# Editing a minibinder against a Rhodospirillales toxin

The target was a toxin from Rhodospirillales, possibly a single domain of the full protein. Its binding site was largely helical, with nonpolar and aromatic side chains flanked by charged ones, and included the N-terminal loop and strand.

Target sequence: MPSYRLSKRAEDDIKRIYRYGIETFGQKQADIYFDALFDKFDSIAQAPSIYQAIDAIRPGYRRCVFGSNTIYYRSDNNGTVIARILGREDPILANI

Starting 85-residue minibinder: MLKIFIKVPRKNVDEFFDFILEEAKKSGDEENIENAKEIVKVLAAQFAESDSDDEVLFFLNGLSLDARDQAFIYFYLFKGALKRR

Predicted starting complex, target first:
């Protein structure tokens, strides 16, 4: 079963989002969101080509909207790398 | 103050500790390795005091902030790894 890895920046994004989620909505709601988020990472790794390519912005990258976030990733014969998880209002293109 | 906990099936606790240490080694990051050692040390002490038959409840509040953040990532990565087997 194909797997993925997280970039260092994606790990930092996850930590920021999780802290915000716990502080704002409590751990139960944050855990529900993060269980689903990590399930989405697995889904992306299993079928990486089904989400929107963004080659005009960053060659080789794709994006998948998930809740209030967008998952940016790349995939090739060596596997899938989750590159960033950014919010809807973030200056997305400057941060990739 | 945040109350932070995770639940790990008792049968998987030793494997979880090994997973944390191995993931940190793979990163090659000294800070990740030191955080992983802290996580395992703190959680192992809680495990030693646990009498649960099914799931062990781990409180992360005793960890430094950086180690706490990292423990959540290891936990979710570990759950995914179990599902893939």
């Amino acid at each position: 079963m194909p797997s993925y890895r997280l970039s260092k920046r994606a790990e930092d994004d996850i930590k920021r989002i999780y802290r915000y989620g716990i502080e704002t909505f409590g751990q139960k709601q944050a855990d529900i969101y993060f269980d689903a988020l990590f399930d989405k990472f697995d889904s992306i790794a299993q079928a990486p080509s089904i989400y929107q390519a963004i080659d005009a912005i960053r060659p080789g990258y794709r994006r998948c909207v998930f809740g209030s976030n967008t998952i940016y990733y790349r995939s090739d014969n060596n596997g899938t790398v989750i590159a960033r998880i950014l919010g809807r209002e973030d200056p997305i293109l400057a941060n990739i | 103050m945040l109350k932070i906990f995770i639940k790990v099936p008792r049968k998987n606790v030793d494997e979880f500790f090994d997973f944390i240490l191995e993931e940190a080694k793979k990163s090659g990051d000294e800070e990740n390795i030191e955080n992983a050692k802290e996580i395992v040390k703190v959680l192992a002490a809680q495990f030693a005091e646990s009498d649960s038959d099914d799931e062990v409840l781990f409180f992360l509040n005793g960890l430094s902030l950086d180690a706490r953040d990292q423990a959540f990532i290891y936990f979710y990565l570990f759950k995914g790894a179990l599902k893939r087997r």

Every structure and binding outcome described here was computed, not measured.

## Round 1: D69E and I73K

The D69E and I73K variant was compared with the starting design, and its predicted binding was far worse. On binder helix 3, D69 had formed a salt bridge with target R19, while I73 lay against target E11, I14 and K15. The variant could not be placed reliably. A lysine beside target I14 and K15 plausibly brought both buried charge and repulsion, although neither edit was tested alone. Both were discarded.

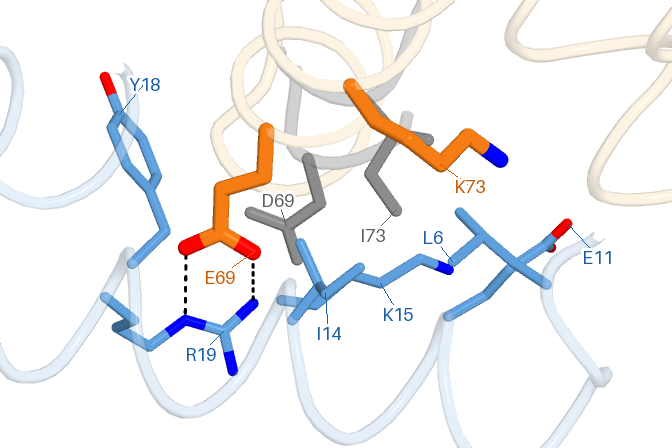
D69E and I73K near target I14, K15 and R19, with old side chains in gray, new ones in orange and target residues in blue. Only one of the repeated predictions is pictured each time, with dashes for its possible hydrogen bonds; the text goes by what most predictions agree on, which may be fewer bonds.

## Round 2: R84S

For R84S, the prediction was a sharp reduction in binding. Binder R84, near the end of helix 3, had rested on target M1 and paired with target D42. Serine only grazed M1 and, being short and neutral, could not replace the salt bridge, which probably explained the loss. Arginine stayed.

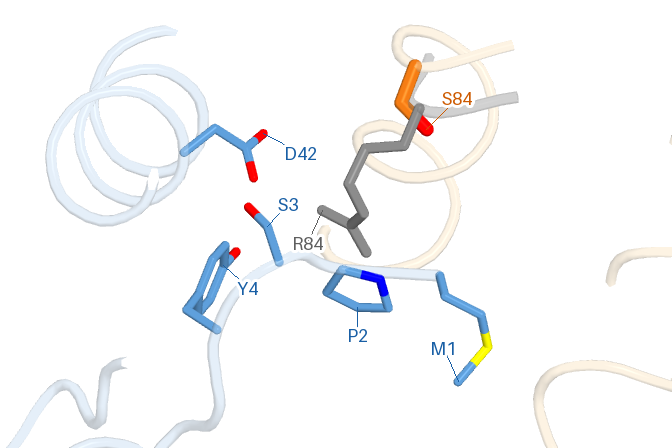
R84S beside target M1 and D42.

## Round 3: Q70R

In the model, Q70R made the binder stickier toward the target. On helix 3, Q70 had hydrogen-bonded to target K15, whereas arginine formed a salt bridge with target E11. The charge pair apparently outweighed the lost hydrogen bond, and this variant became the best design so far.

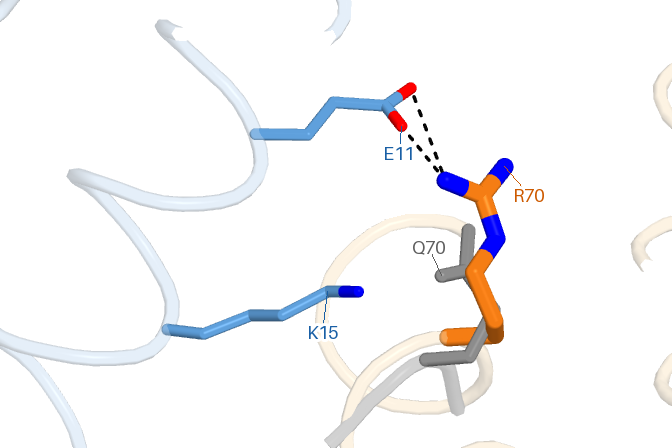
Q70R beside target E11 and K15.

## Round 4: Y76V and L77R

Against the best design so far, Y76V with L77R was predicted to bind far worse. On helix 3, Y76 had hydrogen-bonded to target D31 and pressed against F34, D35 and F38, while binder L77 met target Y4 and F38. No dependable binding arrangement emerged. Removing a ring and introducing a charge could each have disrupted this aromatic patch, and neither edit was kept.

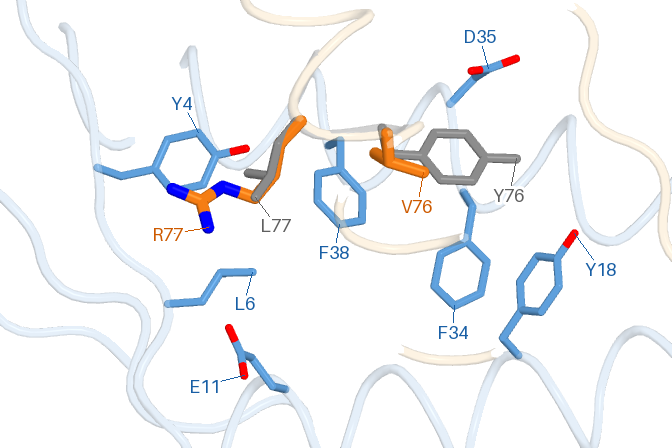
Y76V and L77R laid onto the earlier design's pose, near target Y4, F34 and F38.

## Round 5: L77F

L77F was predicted to reduce binding greatly. Phenylalanine retained leucine's contacts with target Y4 and F38 and also reached L6, but binder D29 lost its salt bridge with target K8. The larger, rigid ring may have shifted the binder, so that an added contact did not mean a better fit. Leucine stayed.

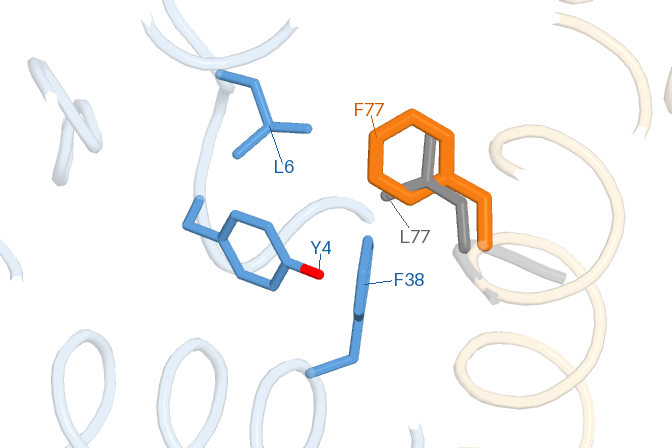
L77F among target Y4, L6 and F38.

## Round 6: F5Y and F72A

Together, F5Y and F72A strengthened the modelled hold on the target. On binder strand 1, position 5 kept its packing and backbone hydrogen bond with target Q27. On helix 3, alanine still touched target Y18, as phenylalanine had. Elsewhere, binder D66 gained a salt bridge with target K15, although binder R68 approached the similarly charged target R19. The smaller side chain perhaps let the helix settle differently, but neither edit could be credited alone. Both were carried forward.

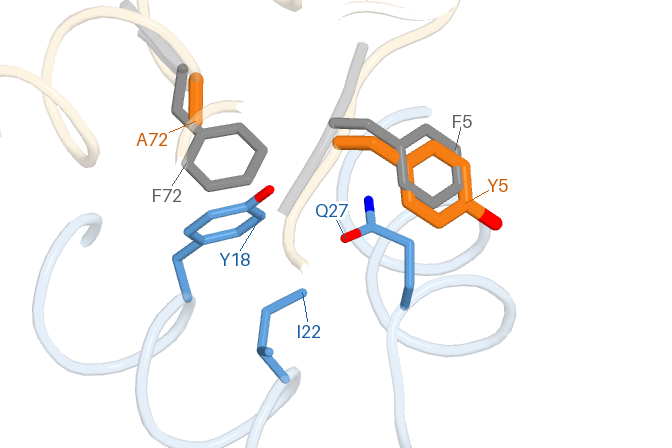
F5Y and F72A with target Y18, I22 and Q27.

## Round 7: I4V and A72M

The I4V and A72M variant was judged about equal to the best design so far in predicted binding. Binder loop residue I4 had leaned on target Y18 and I22, whereas valine merely brushed I22 and Q27. Methionine preserved alanine's contact with target Y18, and binder R68 no longer lay near target R19. Small gains and losses may have cancelled, and neither edit was adopted.

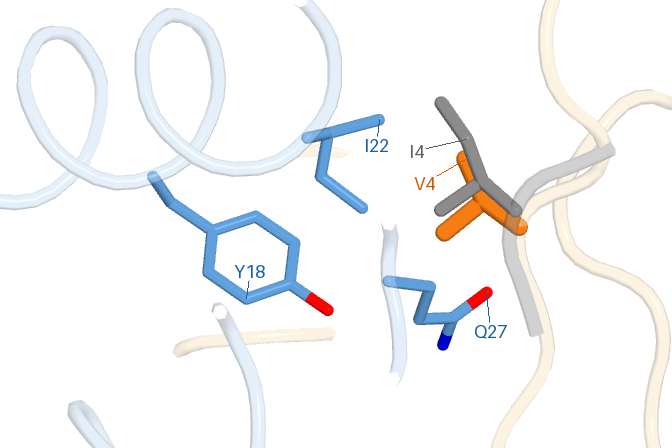
I4V near target Y18, I22 and Q27.

## Round 8: I73K and Y76T

The prediction for I73K with Y76T was much weaker binding. Binder I73 had sat against target E11, I14 and K15, and binder Y76 against the patch around target F34 and F38. The variant's position was too uncertain to assign contacts. Replacing two packing residues with a charged one and a small polar one probably removed too much nonpolar surface. Both edits were dropped.

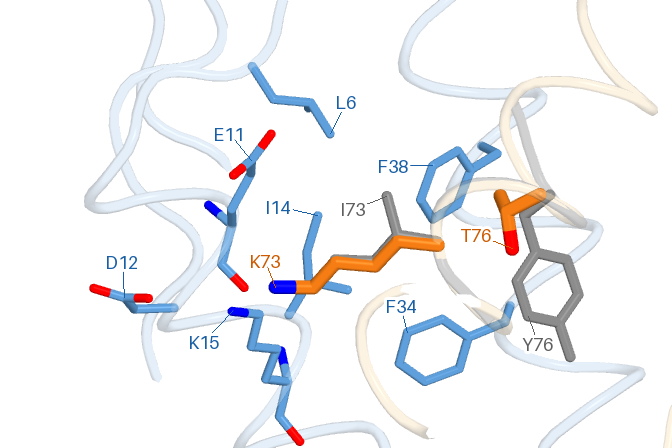
I73K and Y76T laid onto the earlier design's pose, near target I14, K15, F34 and F38.

## Round 9: R70D and G80N

R70D with G80N left the modelled binder far less sticky. In this comparison, binder R70 had lain near the positive target residues K8 and K15, and aspartate formed a salt bridge with K15. Further along helix 3, G80 had scarcely reached target D42, whereas asparagine hydrogen-bonded to target Y4 and D42.

Elsewhere, binder D66 lost its bridge to target K15 and binder L77 lost contact with target Y4, though the like-charge pairing of binder R68 and target R19 also disappeared. The new polar contacts may have come at the expense of the wider fit. Neither edit was retained.

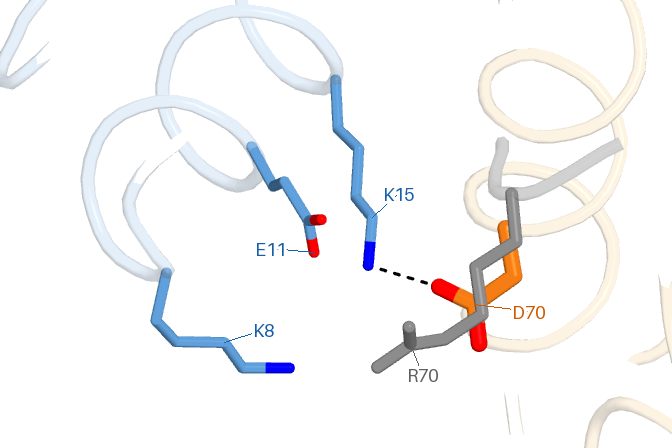
R70D near target K8, E11 and K15.

## Round 10: Y76Q

Y76Q was assessed against the best design so far, and its computed binding was far worse. Tyrosine had combined a hydrogen bond to target D31 with packing across D31, F34, D35 and F38. Glutamine yielded no trustworthy placement, suggesting that hydrogen-bonding ability could not substitute for the ring's reach and surface. The edit was rejected.

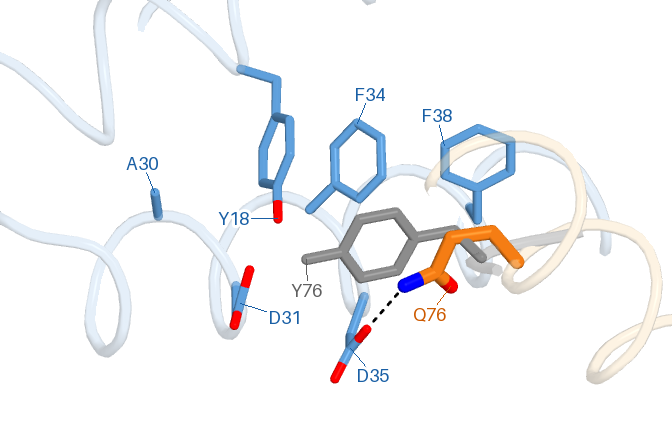
Y76Q beside target D31, F34 and F38.

## Round 11: Y76M

Y76M greatly loosened the predicted grip on the target. Methionine touched the same four target residues as tyrosine but made no hydrogen bond to D31, and binder I73 lost contact with target E11. Flexible nonpolar bulk therefore seemed insufficient, and tyrosine stayed.

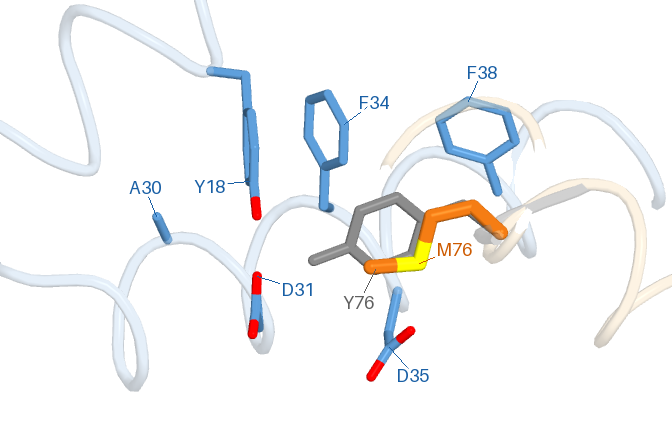
Y76M among target D31, F34, D35 and F38.

## Round 12: Y76V

Y76V alone was predicted to bind far worse than the best design so far. No reliable complex emerged, presumably because valine could neither cover target F34 and F38 nor hydrogen-bond to D31. This edit thus sufficed for a large loss without L77R, and it was discarded.

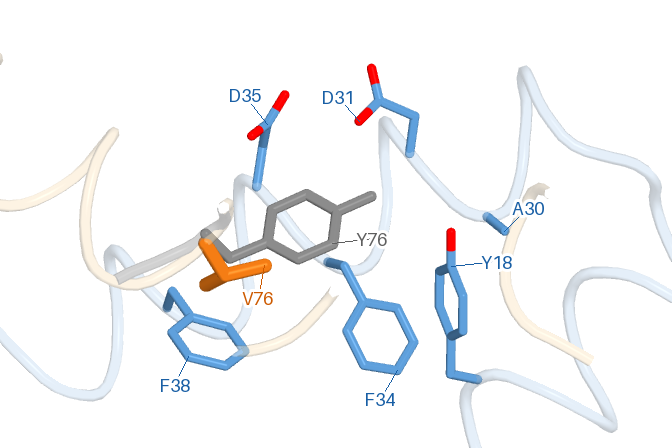
Y76V laid onto the earlier design's pose, near target D31, F34 and F38.

## Round 13: I20V and D69E

For I20V with D69E, the prediction was enhanced binding. Position 20, on binder helix 1, had no consistent target contact before or after. Glutamate kept aspartate's packing against target K15 and its salt bridge with R19, though it no longer packed against R19. Binder R68 also ceased to lie near that arginine. The extra methylene may have allowed better spacing, but an indirect contribution from I20V remained possible. Both edits were carried forward, and the result pointed to I73K as the likelier liability in round 1.

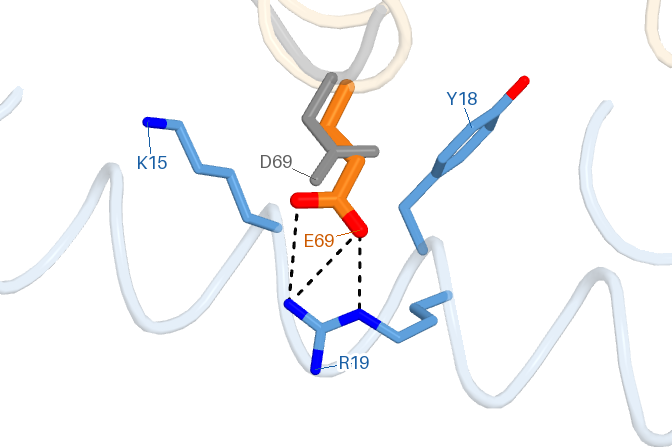
D69E beside target K15, Y18 and R19.

## Round 14: D51N and L65Q

In the model, D51N with L65Q made the binder neither appreciably more nor less sticky. Binder loop position 51 lacked a persistent target contact with either residue. So did L65 on helix 3, and glutamine there only skimmed target R19. Both positions appeared peripheral, and the edits were set aside.

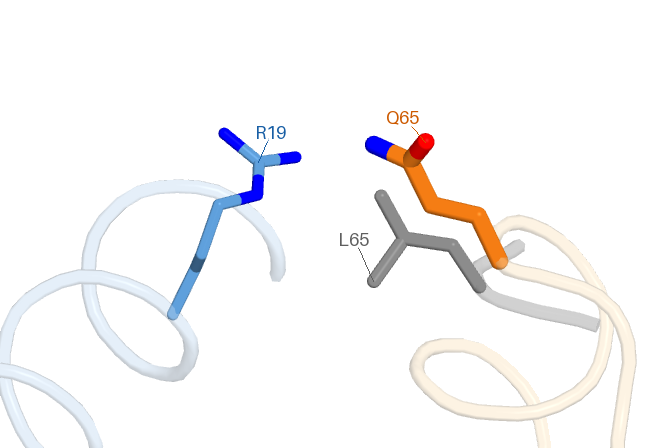
L65Q near target R19.

## Round 15: L2Q and L65Q

The L2Q and L65Q variant roughly matched the best design so far in computed binding. At binder loop position 2, glutamine rested on target I22 as leucine had, while binder Q65 again grazed target R19. This edge of the interface seemed to tolerate a polar side chain. Neither edit was kept.

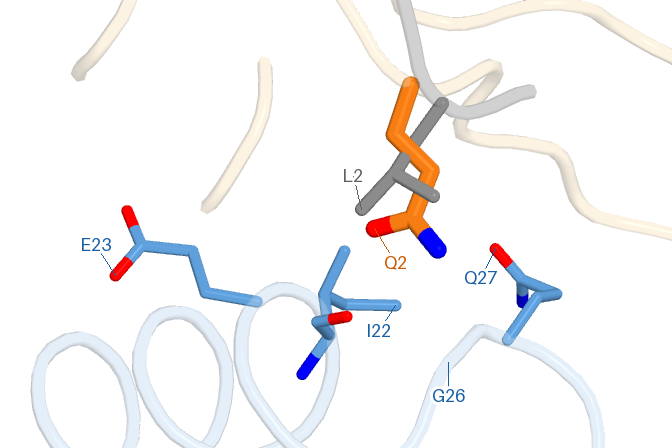
L2Q beside target I22 and E23.

## Round 16: I4W and E69D

I4W with E69D was predicted to reduce binding severely. Tryptophan retained isoleucine's contact with target I22 but lost Y18, perhaps because its ring fitted poorly. Aspartate kept glutamate's interactions with target K15 and R19, so contacts did not reveal any cost of shortening it. The two effects could not be separated, and both edits were rejected.

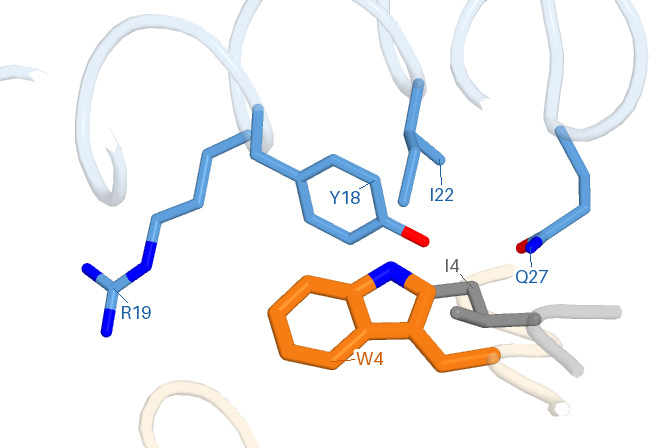
I4W near target Y18 and I22.

## The final design

The best design overall came from round 13 and carried F5Y, I20V, D69E, Q70R and F72A. Its predicted binding was far better than the starting design's, and its interface was modelled with confidence.

Final sequence: MLKIYIKVPRKNVDEFFDFVLEEAKKSGDEENIENAKEIVKVLAAQFAESDSDDEVLFFLNGLSLDARERAAIYFYLFKGALKRR

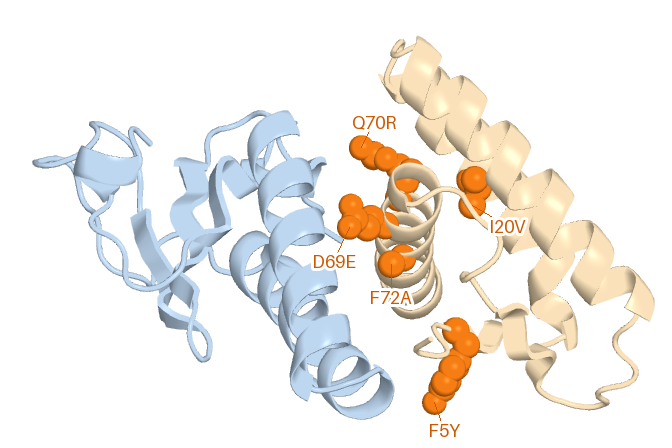
The final complex, with the target in pale blue, the binder in pale orange and side chains that differ from the start as orange spheres.

## What the target wanted from a binder

The predictions favored an interface carried by binder helix 3. Its clearest requirement was tyrosine at position 76, with a ring for target F34 and F38 and a hydroxyl for D31. Branched nonpolar residues flanked it: binder I73 against target I14, and binder L77 against target Y4 and F38.

Complementary charges surrounded this core. Binder D66 and E69 paired with target K15 and R19, while binder R70, K79, K83 and R84 paired with target E11, D35, D39 and D42, respectively. Of these, only the two arginines were supported by single edits. Alanine sufficed at binder position 72, while binder I4 covered target Y18 and I22, and the backbone of binder Y5 bonded to target Q27.

The predictions argued against replacing binder Y76 with glutamine, methionine or valine, enlarging L77 to phenylalanine, or shortening R84 to serine. On the less certain evidence of paired edits, they also disfavored charges at binder positions 73 and 77, I4W with E69D, and R70D with G80N.